Designing a minibinder for a helix-turn-helix protein

The target is a helix-turn-helix domain-containing protein from Actinomycetota.

Target sequence: MRVHEVARALASETRLTILELLREPSKRLASQREGDLGEAGACVSLIAATVGISQPTATRHLDILRAAGLITTERIGQRTFHRRNEAGIAEAQVILGQV

Starting binder sequence: VKKRRRNLSIKAALKAITRSFRKMYGIRIDDDADDDDDDDDDEMAEVAIAMIDLVRNGGSSSALARFFLRAFISLLRLFLNDDD

Predicted structure:
Amino acid sequence: MRVHEVARALASETRLTILELLREPSKRLASQREGDLGEAGACVSLIAATVGISQPTATRHLDILRAAGLITTERIGQRTFHRRNEAGIAEAQVILGQV
Amino acid sequence: VKKRRRNLSIKAALKAITRSFRKMYGIRIDDDADDDDDDDDDEMAEVAIAMIDLVRNGGSSSALARFFLRAFISLLRLFLNDDD
């Protein structure tokens, strides 16, 4: 049920905050400036620190967002980075508008 | 920044709708001593699903659930849109 998946993923203050942070990662996550990582998104440790949650908790939220298609994940070197999936977010907007 | 303050208000409104819906529809709230644990995210997700299911299954008796669901959805869409 696509609408349930979208609603579940977005029904979270924490997950909404993560999506907000990822909108302008270089501005909000400045500690990632090394190696031009702003376009690639943010790693879990930085997301967790910025939101104020543990890394395992942040990973759980990121998995939920990824499963719903709202973020994508890329491995660069030994680190995993998360960024907004703007196509998935636009689809979610359409799905929510049909409810 | 003004956008950040607006988004905080949206999140607060989502939380308020969640609590109001749970109270009105009698959804059990865990009152253990560990309620200081701010795990509202799981509660909000459960409530969102319950609202959708009530609206889809409830027929004419679901008018209030529709009101809550539409308010909730509108806030989510506003948060995501952010006036691009």
């Amino acid at each position: 049920m696509r609408v349930h998946e979208v609603a579940r993923a977005l029904a979270s203050e924490t997950r909404l905050t993560i999506l907000e942070l990822l909108r302008e990662p270089s501005k909000r996550l400045a500690s990632q400036r090394e190696g031009d990582l702003g376009e690639a998104g943010a790693c879990v440790s930085l997301i967790a620190a910025t939101v104020g949650i543990s890394q395992p908790t942040a990973t759980r939220h990121l998995d939920i967002l990824r499963a719903a298609g709202l973020i994508t994940t890329e491995r660069i070197g030994q680190r995993t980075f998360h960024r907004r999936n703007e196509a998935g977010i636009a689809e979610a907007q359409v799905i929510l508008g049909q409810v | 920044v003004k956008k950040r303050r607006r988004n905080l208000s949206i999140k607060a409104a989502l939380k308020a709708i969640t609590r109001s819906f749970r109270k009105m529809y009698g959804i059990r709230i865990d009152d253990d001593a560990d309620d200081d644990d701010d795990d509202d995210d799981d509660e909000m997700a459960e409530v969102a699903i319950a609202m959708i299911d009530l609206v889809r299954n409830g027929g004419s008796s679901s008018a209030l659930a529709r009101f809550f669901l539409r308010a909730f959805i509108s806030l989510l869409r506003l948060f995501l849109n952010d006036d691009d």

All structures and binding verdicts here come from computed predictions, not measurements.

1. Problem: Is predicted binding lower or higher after p.Asn7Leu + p.Asp37Phe + p.Arg56Gln + p.Ile73Val in the starting binder? Solution: Higher, so this mutant becomes the parent sequence. In helix 1, Leu7 lies against target Glu20 without asparagine's hydrogen bond. In helix 3, Val73 keeps target Leu96 and adds Val99, a suitably nonpolar pair. Binder positions 37 and 56 make little contact before or after, and no replacement can be credited alone.

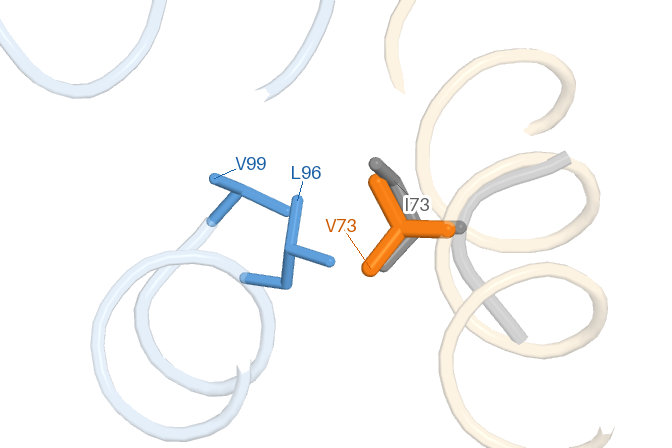
The p.Ile73Val replacement beside target Leu96 and Val99, with the old side chain gray, the new one orange and target residues blue. Dashes in these pictures mark polar contacts in a single prediction; the text goes by what most predictions agree on, which may be fewer bonds.

2. Problem: If the parent sequence acquires p.Arg22Ala + p.Asp38Ser + p.Ala45Ser + p.Ala48Phe, which way does predicted binding move? Solution: Probably nowhere, and the parent sequence stays. Loop Ser38 hydrogen-bonds to target Arg60. In helix 2, Ser45 adds hydrogen bonds to target Arg8, Ala11 and Arg15, while Phe48 covers Ala7, Ala11 and Leu96. Packing lost at binder Ile52, Val73 and Leu76 may offset these gains.

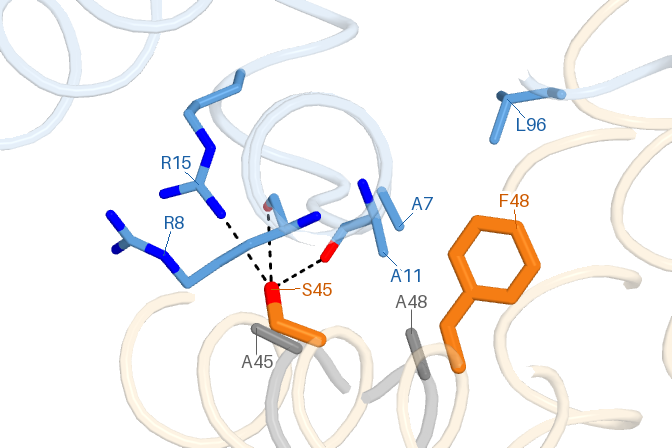
The p.Ala45Ser + p.Ala48Phe replacements with target Ala7, Arg8, Ala11, Arg15 and Leu96.

3. Problem: Does p.Lys3Glu + p.Phe37Thr + p.Phe72Val + p.Phe79Ile reduce predicted binding? Solution: Yes, greatly, so it is discarded. Glu3 in helix 1 gives up lysine's salt bridge to target Glu20, putting acid near acid. In helix 3, Val72 no longer reaches target Ala11, and Ile79 keeps Leu16 but loses Glu20. Both the reversed charge and the missing rings plausibly contribute.

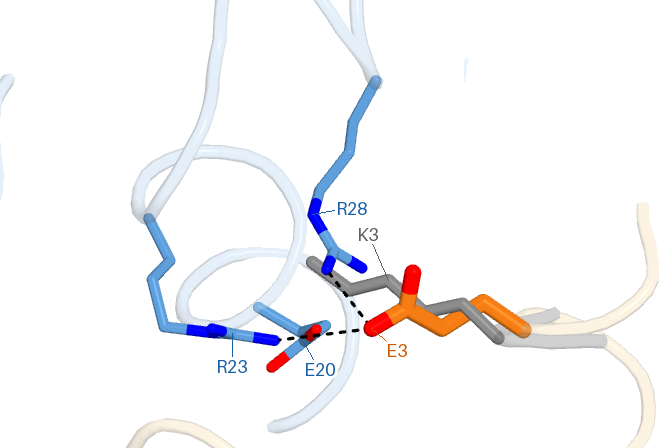
The p.Lys3Glu replacement near target Glu20, Arg23 and Arg28, with the old binder overlaid on the new pose.

4. Problem: Would p.Lys3Arg + p.Leu69His + p.Phe79Tyr likely compromise the binder's modelled hold? Solution: Unlikely; it is predicted to tighten, and this mutant becomes the parent sequence. Arg3 preserves the salt bridge to target Glu20. In helix 3, His69 and Tyr79 retain their predecessors' packing and add hydrogen bonds to the backbone of target Leu96 and Leu16, respectively. Adding polar bonds without surrendering those contacts may explain the gain.

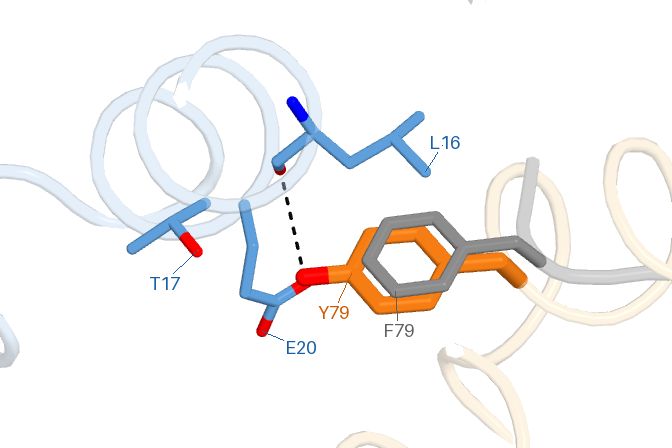
The p.Phe79Tyr replacement with target Leu16, Thr17 and Glu20.

5. Problem: Would ordering p.Arg3Gly + p.Asp41Glu + p.Ala45Glu + p.Ala48Leu give me a better predicted binder? Solution: No, a worse one, so the parent sequence stands. Gly3 abandons the salt bridge to target Glu20. In helix 2, Glu41 still bonds to target Ser12 and Thr14, Glu45 pairs with Arg8, and Leu48 meets Ala7 and Ala11. However, binder Met44, Phe72 and Leu76 lose contacts, perhaps because the larger side chains crowd the interface.

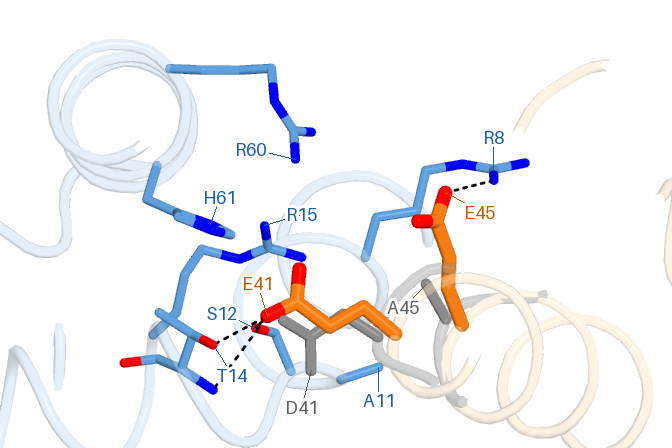
The p.Asp41Glu + p.Ala45Glu replacements with target Arg8, Ala11, Ser12 and Thr14.

6. Problem: Is predicted binding lower or higher after p.Asp38Ile + p.Met44Tyr + p.Leu76Tyr? Solution: Much lower, and the mutant is dropped. Tyr44 in helix 2 loses methionine's contact with target Ser12. Tyr76 in helix 3 extends beyond target Leu10 and Leu16 to Gln93 and Leu96. The binder shifts, loosening helix 1 from target Thr17 and Glu20, which suggests the rings are too bulky.

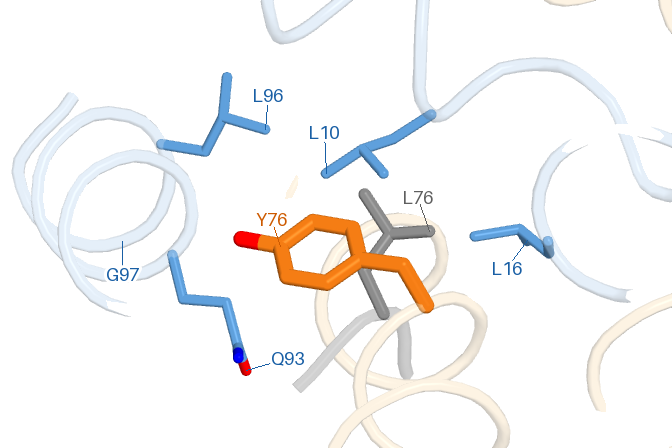
The p.Leu76Tyr replacement among target Leu10, Leu16, Gln93 and Leu96.

7. Problem: Suppose the parent sequence acquires p.Asp42Arg; where does predicted binding go? Solution: Upward, most likely, making this the new parent sequence. Neither side chain at this helix 2 position steadily contacts the target, so the effect appears indirect. Binder Phe37 gains contact with target Thr57, and binder Asp41 bonds to the target's Thr14 backbone. A positive charge may help settle this very acidic stretch of the binder.

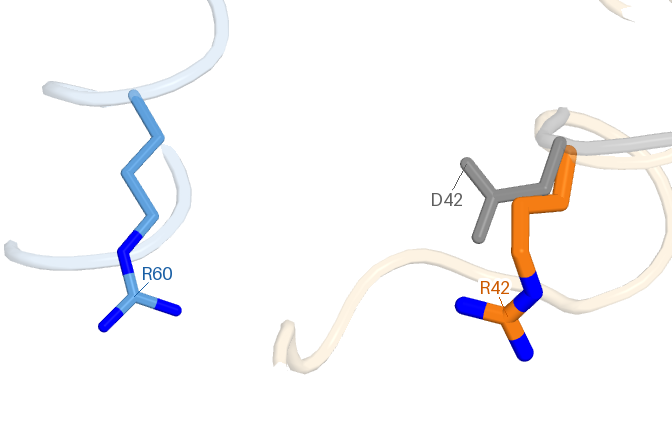
The p.Asp42Arg replacement, shown with target Arg60.

8. Problem: Does p.Tyr79Trp reduce predicted binding? Solution: Yes, so tyrosine stays. Trp79 keeps the contacts with target Leu16 and Glu20, including the backbone hydrogen bond, while binder Ala45 loses its packing against target Arg8. The larger ring may fit less well, though the contacts offer no clear explanation.

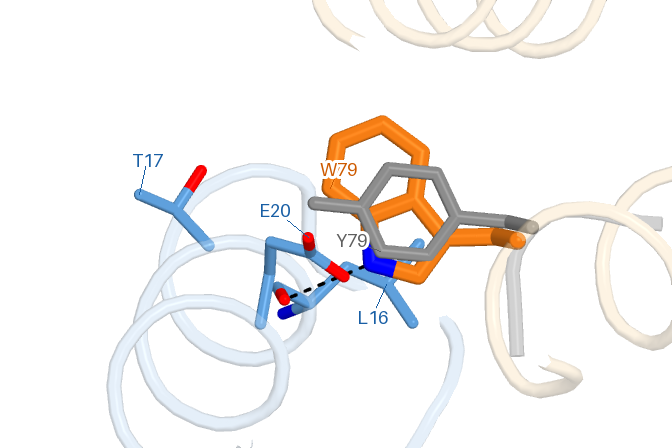
The p.Tyr79Trp replacement with target Leu16, Thr17 and Glu20.

9. Problem: Would p.Lys11Arg + p.Lys15Ala + p.Asp53Ser likely compromise the modelled hold? Solution: Yes, severely, and it is not kept. In helix 1, Arg11 takes over the salt bridge to target Glu13 that Ala15 cannot make. In helix 2, Ser53 loses aspartate's hydrogen bond to target His4, and binder Ile49 also leaves His4. That weakened patch is a plausible cause.

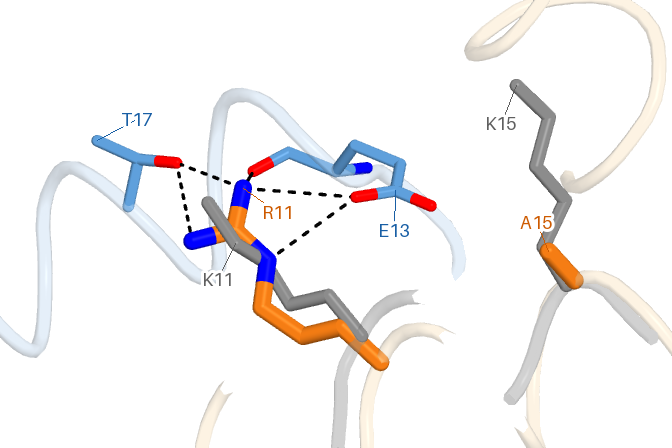
The p.Lys11Arg + p.Lys15Ala replacements with target Glu13 and Thr17.

10. Problem: Would ordering p.Lys15Asn give me a better predicted binder? Solution: No, an equivalent one, so nothing changes. Asn15 trades the salt bridge to target Glu13 for a hydrogen bond, suggesting that a neutral polar partner suffices.

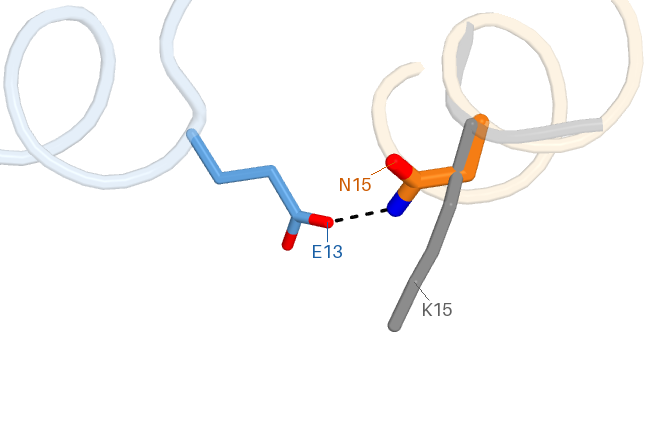
The p.Lys15Asn replacement beside target Glu13.

11. Problem: Is predicted binding lower or higher after p.Lys11Gln + p.Leu14Phe + p.Phe37Leu + p.Asp40Glu? Solution: Far lower, leaving the parent sequence in place. Gln11 loses the hydrogen bond to target Thr17. Leu37 retains only target His61, where phenylalanine also covers Thr57, Arg60 and Ile64, and Glu40 remains near the like-charged target Glu13. Phe14 presses on target Leu16, possibly disturbing binder Tyr79, whose bond there disappears.

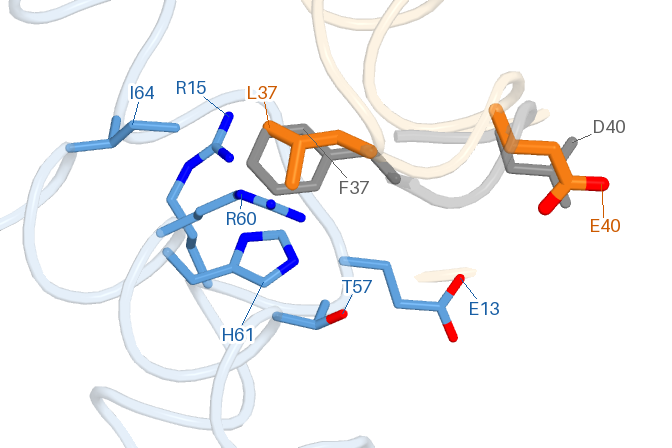
The p.Phe37Leu + p.Asp40Glu replacements with target Glu13, Thr57, Arg60, His61 and Ile64.

12. Problem: If the parent sequence acquires p.Asp35Trp, which way does predicted binding move? Solution: It probably stays flat, so the replacement is not adopted. Aspartate only grazes target Arg60, whereas Trp35 rests on target Arg8 and Ile64. Extra contact from a presumably flexible loop seems to add little.

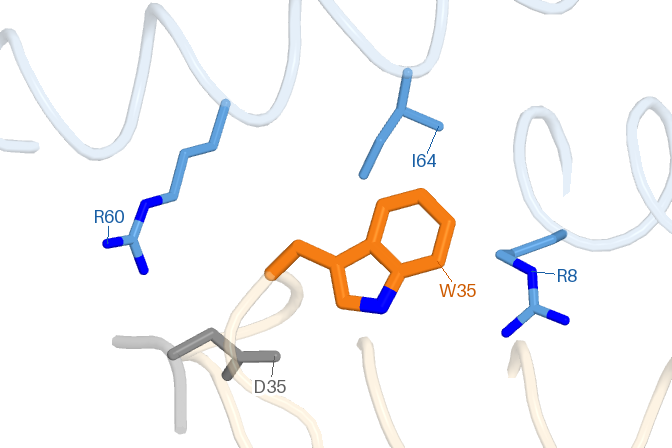
The p.Asp35Trp replacement with target Arg8, Arg60 and Ile64, the old binder overlaid on the new pose.

13. Problem: Does p.Asp53Trp + p.His69Val + p.Arg77Asn + p.Leu80Met reduce predicted binding? Solution: Yes, sharply, and it is set aside. In helix 3, Asn77 and Met80 keep their predecessors' partners, including target Gln93. However, Trp53 and Val69 lose hydrogen bonds to target His4 and the Leu96 backbone, and binder Arg66 loses one to target Val99. These missing polar links are the likelier explanation.

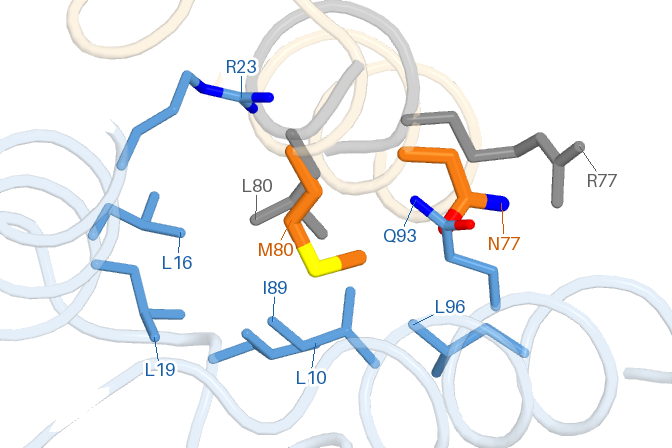
The p.Leu80Met + p.Arg77Asn replacements with target Leu10, Ile89 and Gln93.

14. Problem: Would p.Ala45His + p.Ala48Gly + p.Leu80Arg + p.Asp83Ser likely compromise the modelled hold? Solution: Yes, drastically, and the parent sequence remains. No reliable complex emerges, so explanations are tentative. Arg80 brings charge where leucine meets the nonpolar target Leu10 and Ile89. His45 adds bulk near the target's Ala11 backbone, and Gly48 may destabilize helix 2.

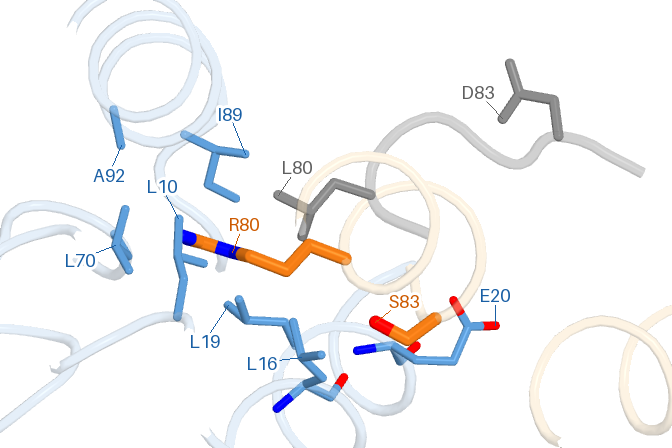
The p.Leu80Arg + p.Asp83Ser mutant overlaid on the earlier pose, with target Leu10, Leu16, Leu19 and Ile89.

15. Problem: Would ordering p.Tyr25Phe + p.Arg28Glu + p.Ala33Arg + p.Ala45Ser give me a better predicted binder? Solution: No, a comparable one, which is not carried forward. The first three positions have no lasting target contact before or after. Ser45 again hydrogen-bonds to target Arg8, Ala11 and Arg15, so this small side chain appears tolerated without clear benefit.

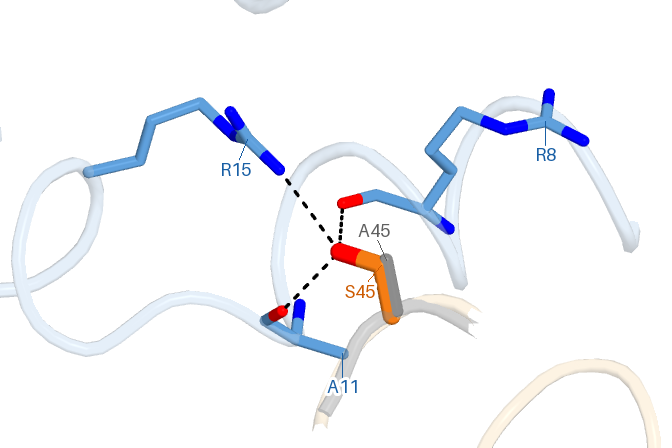
The p.Ala45Ser replacement with target Arg8, Ala11 and Arg15.

16. Problem: Is predicted binding lower or higher after p.Met44Leu + p.Ala45Asp + p.Ile49Leu + p.Asp82Ser? Solution: Much lower, so it is discarded. The binder has no dependable predicted placement. The first three replacements alter the helix 2 face that meets target His4, Arg8, Ala11 and Ser12. Asp45 may be too large and charged so near the target backbone, but its effect is not isolated.

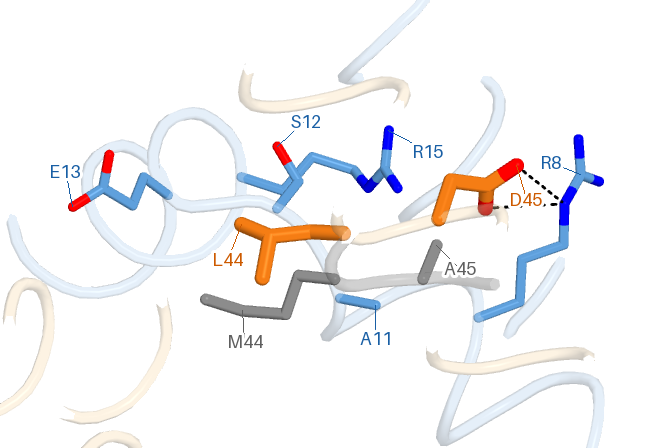
The p.Ala45Asp + p.Met44Leu replacements with target Arg8, Ala11 and Ser12.

17. Problem: If the parent sequence acquires p.Phe37Thr + p.Glu46Ile + p.Val73Thr, where does predicted binding go? Solution: Probably nowhere, and the parent sequence is retained. Thr37 leaves the target patch around His61, Ile46 in helix 2 gives up a salt bridge to target Arg8, and Thr73 still touches target Leu96. The lost contacts seem dispensable, so replacing Phe37 is unlikely by itself to explain mutants 3 and 11.

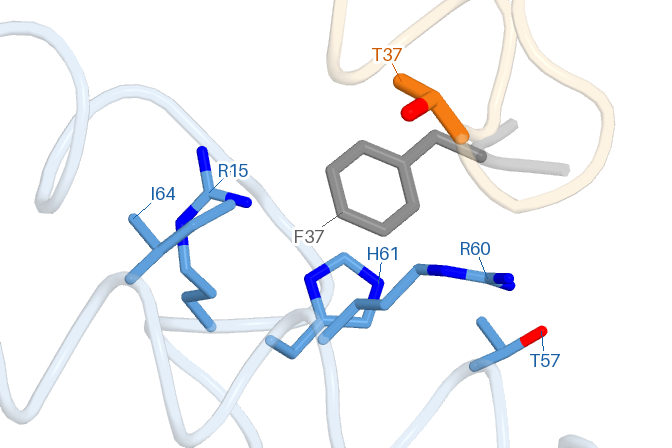
The p.Phe37Thr replacement with target Thr57, Arg60, His61 and Ile64.

The best design is mutant 7, which combines the replacements of mutants 1, 4 and 7 and is predicted to bind far better than the start.

Final sequence: VKRRRRLLSIKAALKAITRSFRKMYGIRIDDDADDDFDDDDREMAEVAIAMIDLVQNGGSSSALARFFHRAFVSLLRLYLNDDD

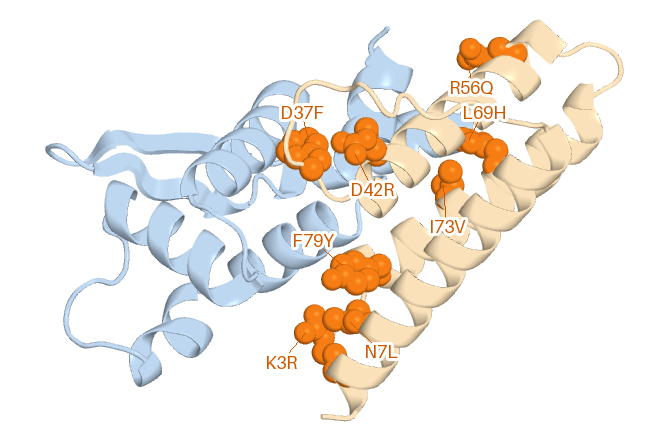
The final complex, with the target pale blue, the binder pale orange and side chains that differ from the start as orange spheres.

The predictions favor a binder whose helix 3 covers the target's nonpolar surface with Phe72, Leu76 and Leu80, while His69 and Tyr79 bond to the target backbone. On helix 2, they favor Asp41 at target Ser12 and Thr14, Met44 and a small residue at 45 beside target Ala11, and Asp53 at target His4. Arginine beats aspartate at binder position 42. On helix 1, they favor a positive residue at 3 for target Glu20, Lys11 for Thr17, and a polar residue at 15 for Glu13.

The predictions argue against tryptophan at binder position 79 and, less certainly because replacements come in groups, against bulk at 44, 45 or 76 and charge at 45 or 80. Extra loop contacts alone bring no clear predicted gain.